Fitting a nanobody to an acidic face of a bacterial thioesterase domain

A binder approaching this bacterial thioesterase domain-containing protein faced a mixed surface of strands and an adjoining loop, where acidic side chains lay among threonines and valines. Covering such a surface strips water from its polar groups, a cost that has to be repaid through hydrogen bonds, charge pairing and close packing.

Target sequence: MLSTEQMNAHTRNTLVGHLGIDFTVSEDGYVEATMPVDERTIQSYGYLHGGATIALAETVAGVGTFSIALPDKSCVGMQISASHISSARTGETVVAKGQIIHRGKSTHVWDVNVYAVDDNRLISTIRVTNAIVKNRNPSIFAE

Starting nanobody: DVQLVESGGGLVQPGGSLRLSCAASESISPKAYMAWYRQGPGEQRELVAVIFGNGKTIYADSVKGRFTISRDNAKNMVYLLMSNLRPEDTAVYYCNRGANDPWGQGTQVTVSS

The predicted pose of the binder on its target:
């Protein structure tokens, strides 16, 4: 399993780091990460952008699957279904709780629920399906 | 489902201290984030403090410097140490970790002279 420090280091100079996503729990089949609601993640009215929330959930599930599939295999996102339940405003922090619910040879399925820490309200509930693929070392990759 | 049980409240004089405890019946992750909230008379429930799995914390401005959140992962316990208590800290205190989990009964803290 990757540690939260490894997850954060690997994602620092990517979209994940740009959105301010910070991994706080890394366990087999369970991942938590935080994301700020600020100029990086808001839509034009100052509320958390639903797409940023989806990016958070995909990140949690993707890194979770990747950490399980190492060293033999990697993953690519296949499908995301999101229901946005409540909004969050500039200044808040949200936390994603990702739990694997299906651990197949070809696919992983994750439930990722996102909460606002201010009052613990459910922001979004998201299902992510990842395809598990061959790990192409040395990966200039191209898949 | 996880049940969260708050304890440690009571009556205390201004300037006094209390330590609240939050016990979980079970945990998928002992490092999952936990938070304390409070609700005063006629008020809405408000965040007091949060502790995340990597030890990062968030405090409400009104309690910063006076309250300390901590956890004992081996015992699956989260604590709130409250120091220099004021009458406006009078409230029912709740712990919670997100989801649509029901709020517990809470623990009453009363600060009066």
């Amino acid at each position: 399993m990757l540690s939260t420090e490894q997850m954060n280091a690997h994602t620092r100079n990517t979209l994940v780091g740009h959105l301010g996503i910070d991994f706080t729990v890394s366990e087999d089949g369970y991942v938590e990460a935080t994301m700020p609601v600020d100029e990086r993640t808001i839509q034009s009215y100052g509320y958390l952008h639903g797409g940023a929330t989806i990016a958070l959930a995909e990140t949690v599930a993707g890194v979770g699957t990747f950490s399980i599939a190492l060293p033999d295999k990697s993953c690519v996102g296949m499908q995301i279904s999101a229901s946005h339940i409540s909004s969050a405003r500039t200044g808040e922090t949200v936390v994603a709780k990702g739990q694997i619910i299906h651990r197949g040879k070809s696919t992983h399925v994750w439930d990722v629920n996102v909460y606002a820490v201010d009052d613990n309200r459910l922001i979004s509930t998201i299902r992510v399906t990842n395809a598990i693929v061959k790990n192409r070392n040395p990966s200039i990759f191209a898949e | 489902d996880v049940q969260l049980v708050e304890s440690g409240g009571g009556l205390v004089q201004p300037g006094g201290s209390l330590r609240l405890s939050c016990a979980a019946s079970e945990s998928i992750s002992p490092k999952a984030y936990m938070a304390w909230y409070r609700q005063g008379p006629g008020e809405q429930r408000e965040l007091v403090a949060v502790i995340f799995g990597n030890g990062k914390t968030i405090y409400a401005d009104s309690v910063k410097g006076r309250f300390t959140i901590s956890r004992d992962n081996a015992k699956n316990m989260v604590y709130l140490l409250m120091s220099n208590l004021r009458p406006e800290d009078t409230a029912v205190y709740y712990c919670n970790r997100g989801a649509n989990d029901p709020w517990g009964q809470g623990t009453q803290v009363t600060v009066s002279s």

Numbering is sequential along each chain, with no antibody scheme applied. Every structure and every effect on binding described here came from computation rather than experiment. Each variant was built on, and compared with, the best design so far, called the template.

1. When the binder took on Ala32 to Lys and Lys56 to His, its predicted engagement with the target was severely impaired. No reliable pose emerged. In CDR1, Ala32 had only grazed the target's Val25, Tyr30 and Glu32, while Lys56 in CDR2 had formed a salt bridge with target Asp22 and a hydrogen bond to Thr34. Histidine, shorter and mostly neutral, would probably lose that charge pair, though the larger residue at 32 could also have been responsible.

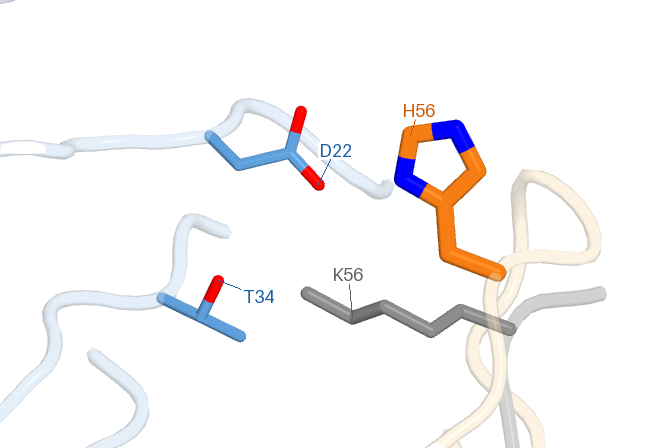
Binder Lys56 to His beside Asp22 and Thr34, with the old side chain gray, the new one orange and target residues blue. Here and below, any dashes link polar atoms that lie close in one sampled model; some don't hold up in repeat predictions, and the text doesn't count them.

2. With Phe52 to Tyr and Asn96 to Lys, the binder was expected to bind far less avidly. Phe52 in CDR2 had rested on the target's Thr24, Thr34, Val95 and Val117, and Asn96 in CDR3 had hydrogen-bonded to target Asn120. The variant could not be placed with confidence, but a hydroxyl buried against valines, or a long cation replacing a compact amide, might each have been costly.

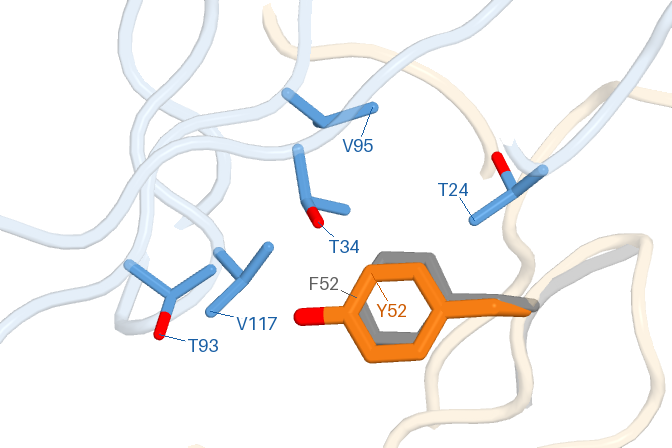
Phe52 to Tyr, laid onto the template's pose, near target Thr24, Thr34, Val95 and Val117.

3. What Val50 to Tyr and Asn96 to Ser did to predicted binding was weaken it greatly. Val50 in CDR2 had lightly touched target Val117, and an aromatic ring may have needed more room than was there. Serine may also have been too short to preserve the bond from Asn96 to target Asn120. No dependable pose was available to test either idea.

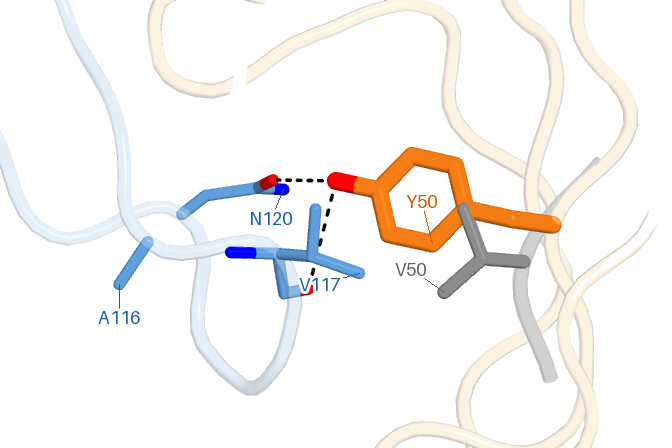
Val50 to Tyr near target Ala116, Val117 and Asn120.

4. Once the binder carried Arg97 to Ser and Gly98 to Ser in CDR3, its modelled engagement was impaired. Arg97 had made a backbone hydrogen bond to the target's Lys97, despite their like charges, and Gly98 had made one to target Asn120. Both bonds disappeared as the pose shifted. Binder Lys31 gained a salt bridge with target Glu27, but Ser29 lost its bond to that residue and Tyr33 lost its hold on target Glu32 and Lys97. The losses apparently outweighed the gains.

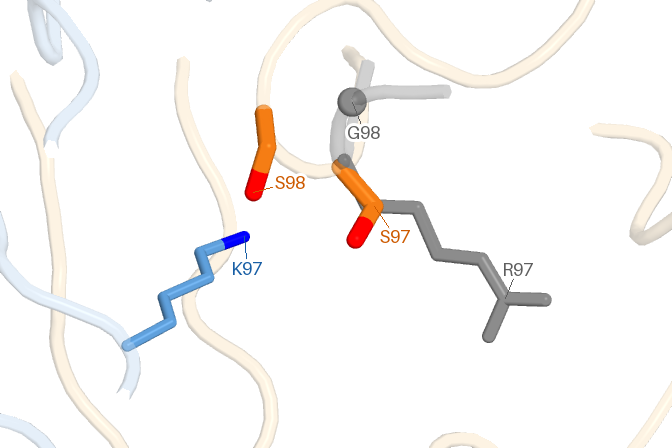
Arg97 to Ser and Gly98 to Ser near target Lys97, with the old binder laid onto the new pose.

5. With Phe52 to Asp and Asn100 to Asp, the binder was predicted to hold the target much less tightly. Asn100 in CDR3 had made no lasting contact, which left Phe52 the likelier cause: a small carboxylate is a poor substitute for a ring lying on threonines and valines. The model gave no trustworthy pose, and the starting design remained the template.

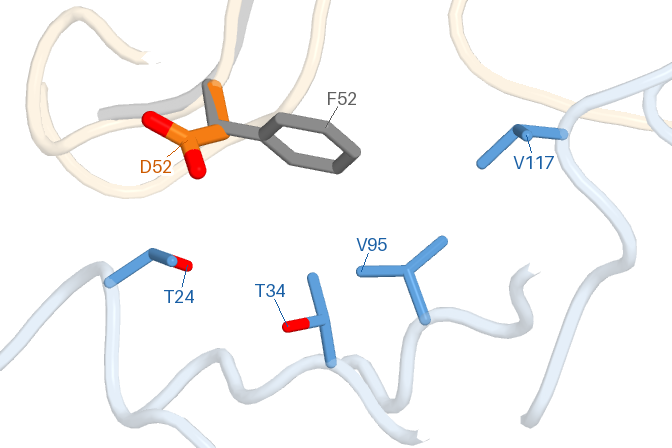
Phe52 to Asp, overlaid on the template's pose, with target Thr24, Thr34, Val95 and Val117.

6. The computed effect of Arg97 to Gln and Asp101 to Ser was to strengthen binding. Gln97 kept the backbone hydrogen bond to target Lys97 without setting a positive charge beside it, a combination that Ser97 had not achieved. Relief of repulsion was thus a plausible explanation. Position 101 made no steady contact before or after, although an indirect contribution was possible. Both mutations entered the template.

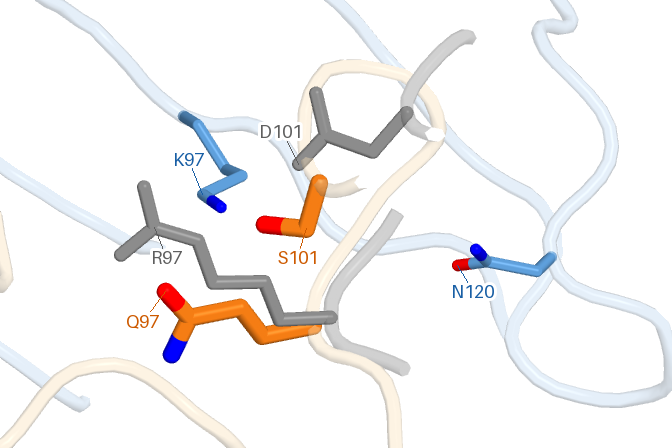
Arg97 to Gln and Asp101 to Ser, shown with target Lys97 and Asn120.

7. When the binder took on Lys31 to Arg and Asn100 to Ser, its predicted engagement was badly impaired. Lys31 in CDR1 had leaned on target Val25, whereas Arg31 lay against Glu27 and Tyr30, forming a salt bridge with Glu27 and a hydrogen bond to target Gln99. Meanwhile, binder Ile28 and Ser29 lost contact with Tyr30, and Ser29 lost its bond to Glu27. Position 100 touched the target only faintly in either form. These exchanges did not clearly account for so large a drop.

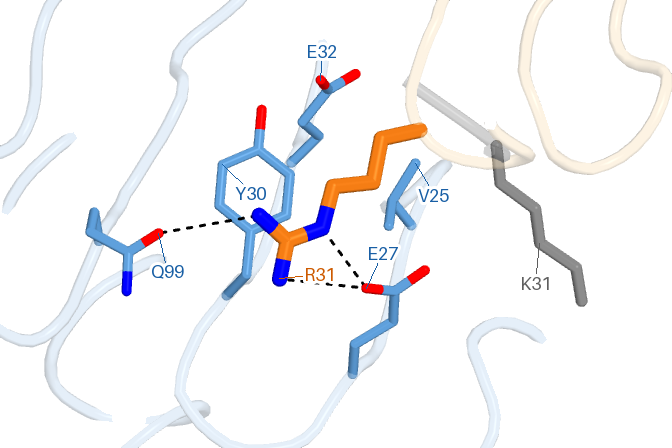
Lys31 to Arg among target Val25, Glu27, Tyr30, Glu32 and Gln99.

8. With Lys31 to Arg and Gly98 to Asp, the binder was expected to bind more avidly. Arg31 again paired with target Glu27 and lay on Tyr30, the same Ile28 and Ser29 contacts were lost, and Asp98 gave up glycine's bond to target Asn120. This time, however, the pose shifted, and binder Tyr33, Tyr37 and Asn54 gained hydrogen bonds to the target backbone at Val117, Asp118 and Phe23, respectively. Since Asp98 itself hardly met the target, the benefit may have come from this reseating. Both mutations were carried forward.

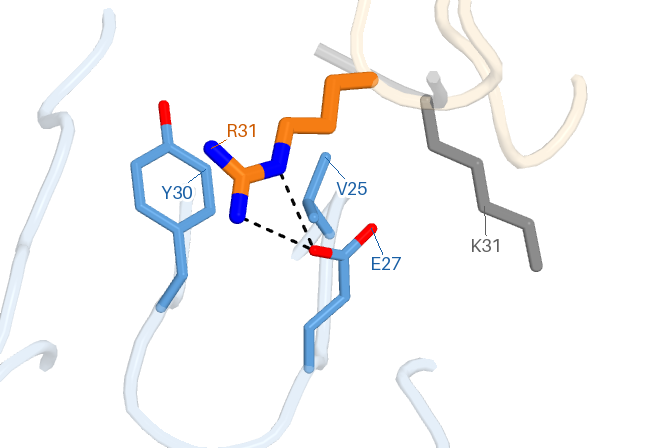
Lys31 to Arg beside target Val25, Glu27 and Tyr30.

9. What Arg31 to Phe and Phe52 to Tyr did to modelled binding was weaken it sharply, leaving no credible pose. Phenylalanine could not replace the salt bridge from Arg31 to target Glu27. Tyrosine again added a hydroxyl to the ring that covered target Thr24, Thr34 and Val117. Both variants containing Tyr52 had fared poorly, but each carried a second mutation.

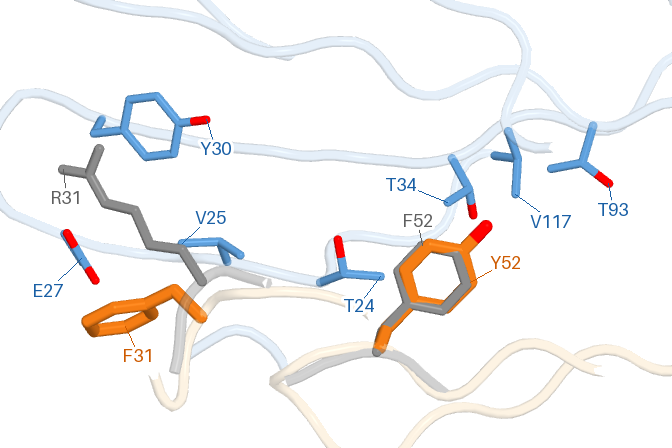
Arg31 to Phe and Phe52 to Tyr, laid onto the template's pose, near target Thr24, Glu27, Tyr30, Thr34 and Val117.

10. Given Arg31 to Ile and Asn54 to Tyr, the binder's computed engagement was greatly impaired. Isoleucine offered no charge to target Glu27. In CDR2, Asn54 had sat against target Thr24 and bonded to the Phe23 backbone, in a spot where tyrosine may have been too bulky. With no settled pose, these remained conjectures.

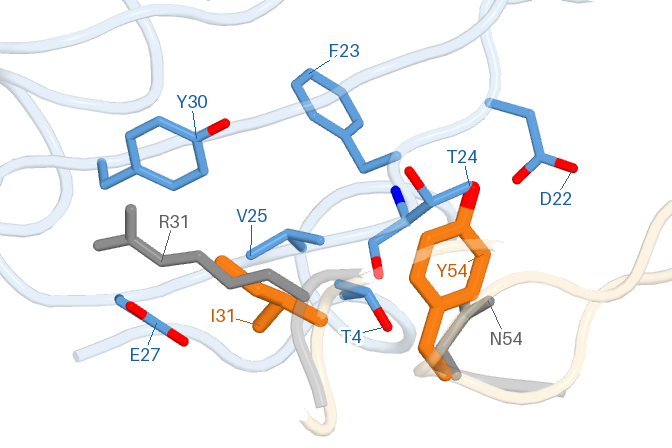
Arg31 to Ile and Asn54 to Tyr, overlaid on the template's pose, with target Phe23, Thr24, Glu27 and Tyr30.

11. With Arg31 to Ser and Tyr33 to Asn, the binder was predicted to bind far less avidly, and its placement became uncertain. Tyr33 in CDR1 had both packed against target Val117 and hydrogen-bonded to its backbone. The two shorter side chains probably could not reach Glu27 and Val117, removing two anchors at once.

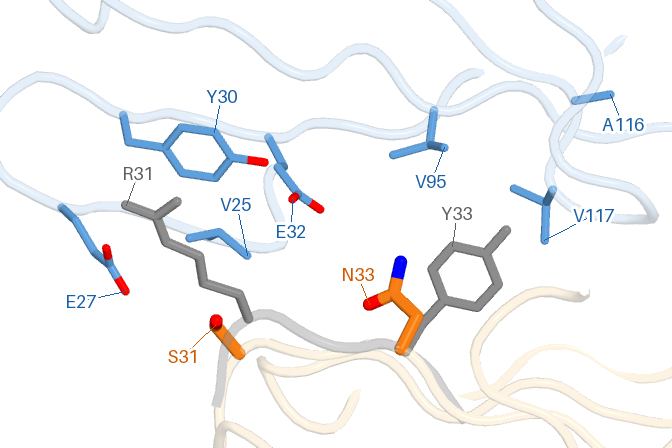
Arg31 to Ser and Tyr33 to Asn, laid onto the template's pose, near target Glu27, Tyr30, Val95 and Val117.

12. The predicted effect of Asn54 to Val and Asn100 to Ser was to strengthen binding. Val54 surrendered the bond to target Phe23 but stayed against Thr24, and binder Arg31 gained contact with target Val25. Ser100 only brushed target Asn120, where asparagine had packed. Valine may have suited the threonine's methyl group while costing less to desolvate, although neither mutation was tested alone. Both joined the template. Arg31 and Ser100, unfavorable together in variant 7, now coexisted, which showed how much context mattered.

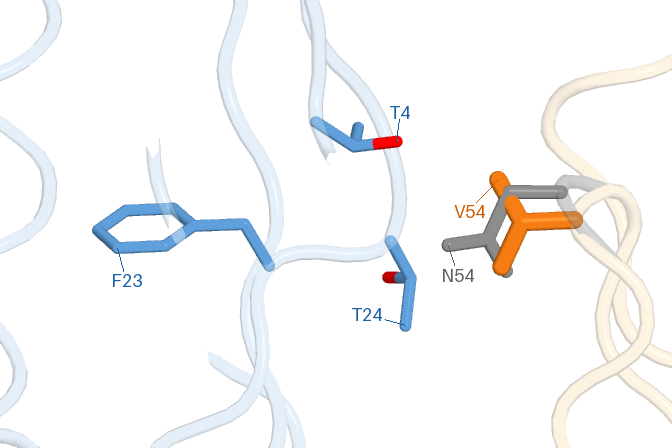
Asn54 to Val beside target Thr4, Phe23 and Thr24.

13. When the binder took on Arg31 to Gln and Tyr33 to Ser, its expected engagement was severely impaired. Glutamine could hydrogen-bond but could not pair charges with target Glu27, and serine lacked the ring and reach that Tyr33 had brought to target Val117. As in variant 11, changing both positions left no reliable pose.

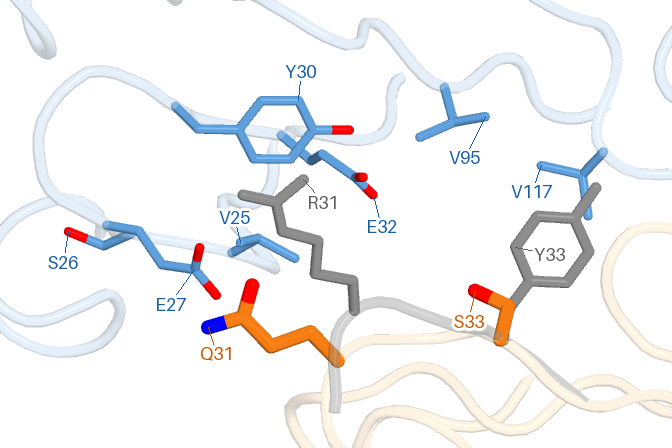
Arg31 to Gln and Tyr33 to Ser, overlaid on the template's pose, with target Val25, Glu27, Tyr30 and Val117.

14. With Arg31 to Lys and Val54 to Glu, the modelled binder held the target much less avidly. Lys31 kept the Glu27 salt bridge and Tyr30 contact but no longer touched target Val25. Glu54 stayed on target Thr24 and added hydrogen bonds to Thr4 and the Ser26 backbone, while binder Lys56 also reached Thr24. The contacts alone did not explain the decline. Burying a carboxylate on an already acidic face may have cost more than the new bonds returned.

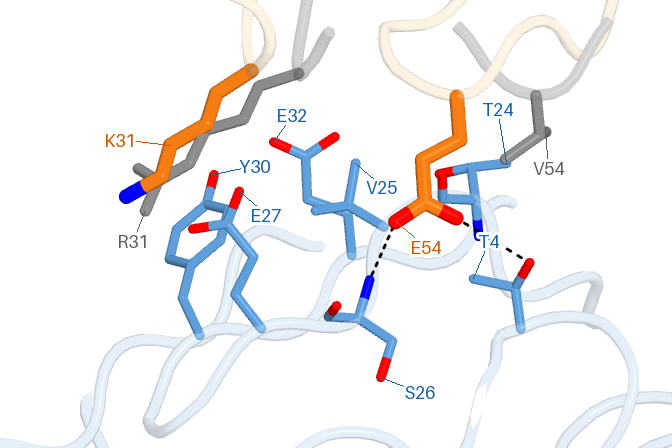
Arg31 to Lys and Val54 to Glu near target Thr4, Thr24, Val25, Ser26, Glu27 and Tyr30.

15. What Phe52 to Gly and Ala99 to Asp did to computed binding was weaken it drastically. Glycine removed the ring covering target Thr24 and Thr34. Ala99 in CDR3 had nestled against target Asp119 and Asn120, where an aspartate would probably be repelled. No convincing pose was found, and either change could have been the cause.

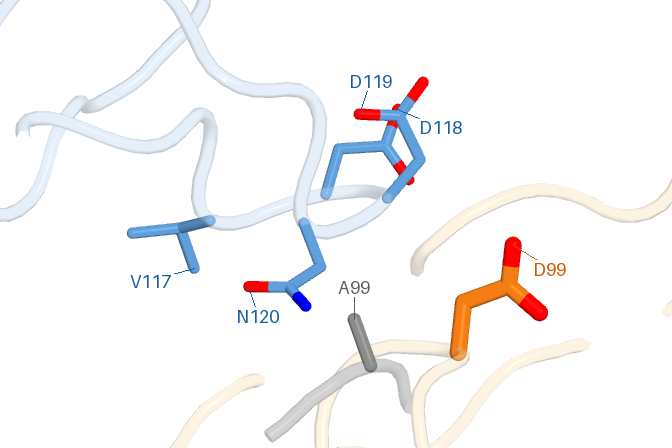
Ala99 to Asp, laid onto the template's pose, beside target Val117, Asp118, Asp119 and Asn120.

16. Once the binder carried Val54 to Asn and Ile58 to Asn, its predicted engagement was impaired. Asn54 bonded to the target backbone at Phe23 and Thr24, and Ser100 settled against target Asn120. However, Asn58 in CDR2 scarcely reached target Thr93, on which isoleucine had rested, and binder Val50 and Lys56 lost their packing with target Val117 and Thr34. The added hydrogen bonds seemingly did not make up for the looser fit.

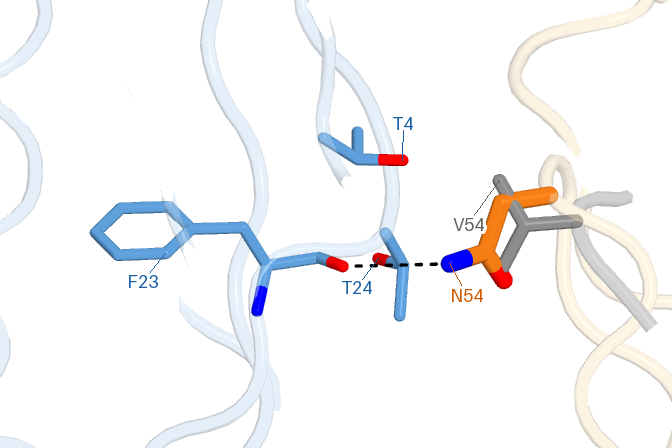
Val54 to Asn beside target Thr4, Phe23 and Thr24.

The best design overall was variant 12, with a confidently modelled interface and far better predicted binding than the start. It carried Lys31 to Arg, Asn54 to Val, Arg97 to Gln, Gly98 to Asp, Asn100 to Ser and Asp101 to Ser.

Final sequence: DVQLVESGGGLVQPGGSLRLSCAASESISPRAYMAWYRQGPGEQRELVAVIFGVGKTIYADSVKGRFTISRDNAKNMVYLLMSNLRPEDTAVYYCNQDASSPWGQGTQVTVSS

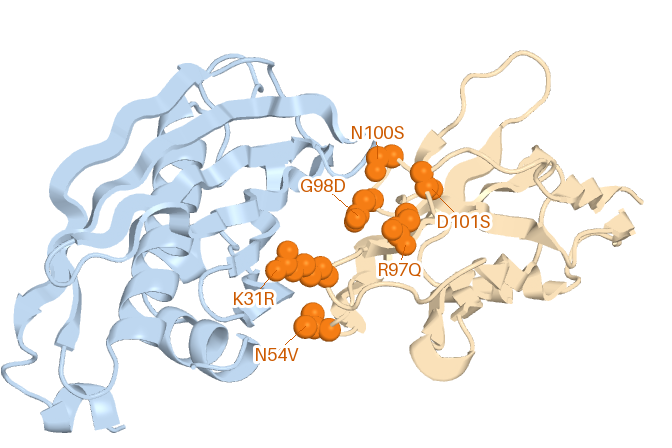
The whole final complex, with the target pale blue, the binder pale orange and side chains that differ from the start as orange spheres.

For this target, the predictions favored positive residues facing the acids: binder Arg31 at Glu27, also packed against Val25 and Tyr30, and Lys56 at Asp22. They favored nonpolar cover for the threonines and valines, with Phe52 on target Thr24 and Thr34, Val54 on Thr24, Ile58 on Thr93 and Val50 on Val117. Along the target's loop, binder Tyr33 and framework Tyr37 bonded to the backbone of Val117 and Asp118, framework Leu47 rested on Asp118, and the small Ala99 fitted against Asp119 and Asn120. Neutral glutamine at binder position 97 accompanied a gain.

Because mutations came in pairs, the cautions were tentative. The predictions went against removing the charge at binder positions 31 or 56, shrinking Tyr33, replacing Phe52, putting bulky rings at 50 or 54, and placing acids at 54 or 99. Extra hydrogen bonds were not favored when close packing was lost with them.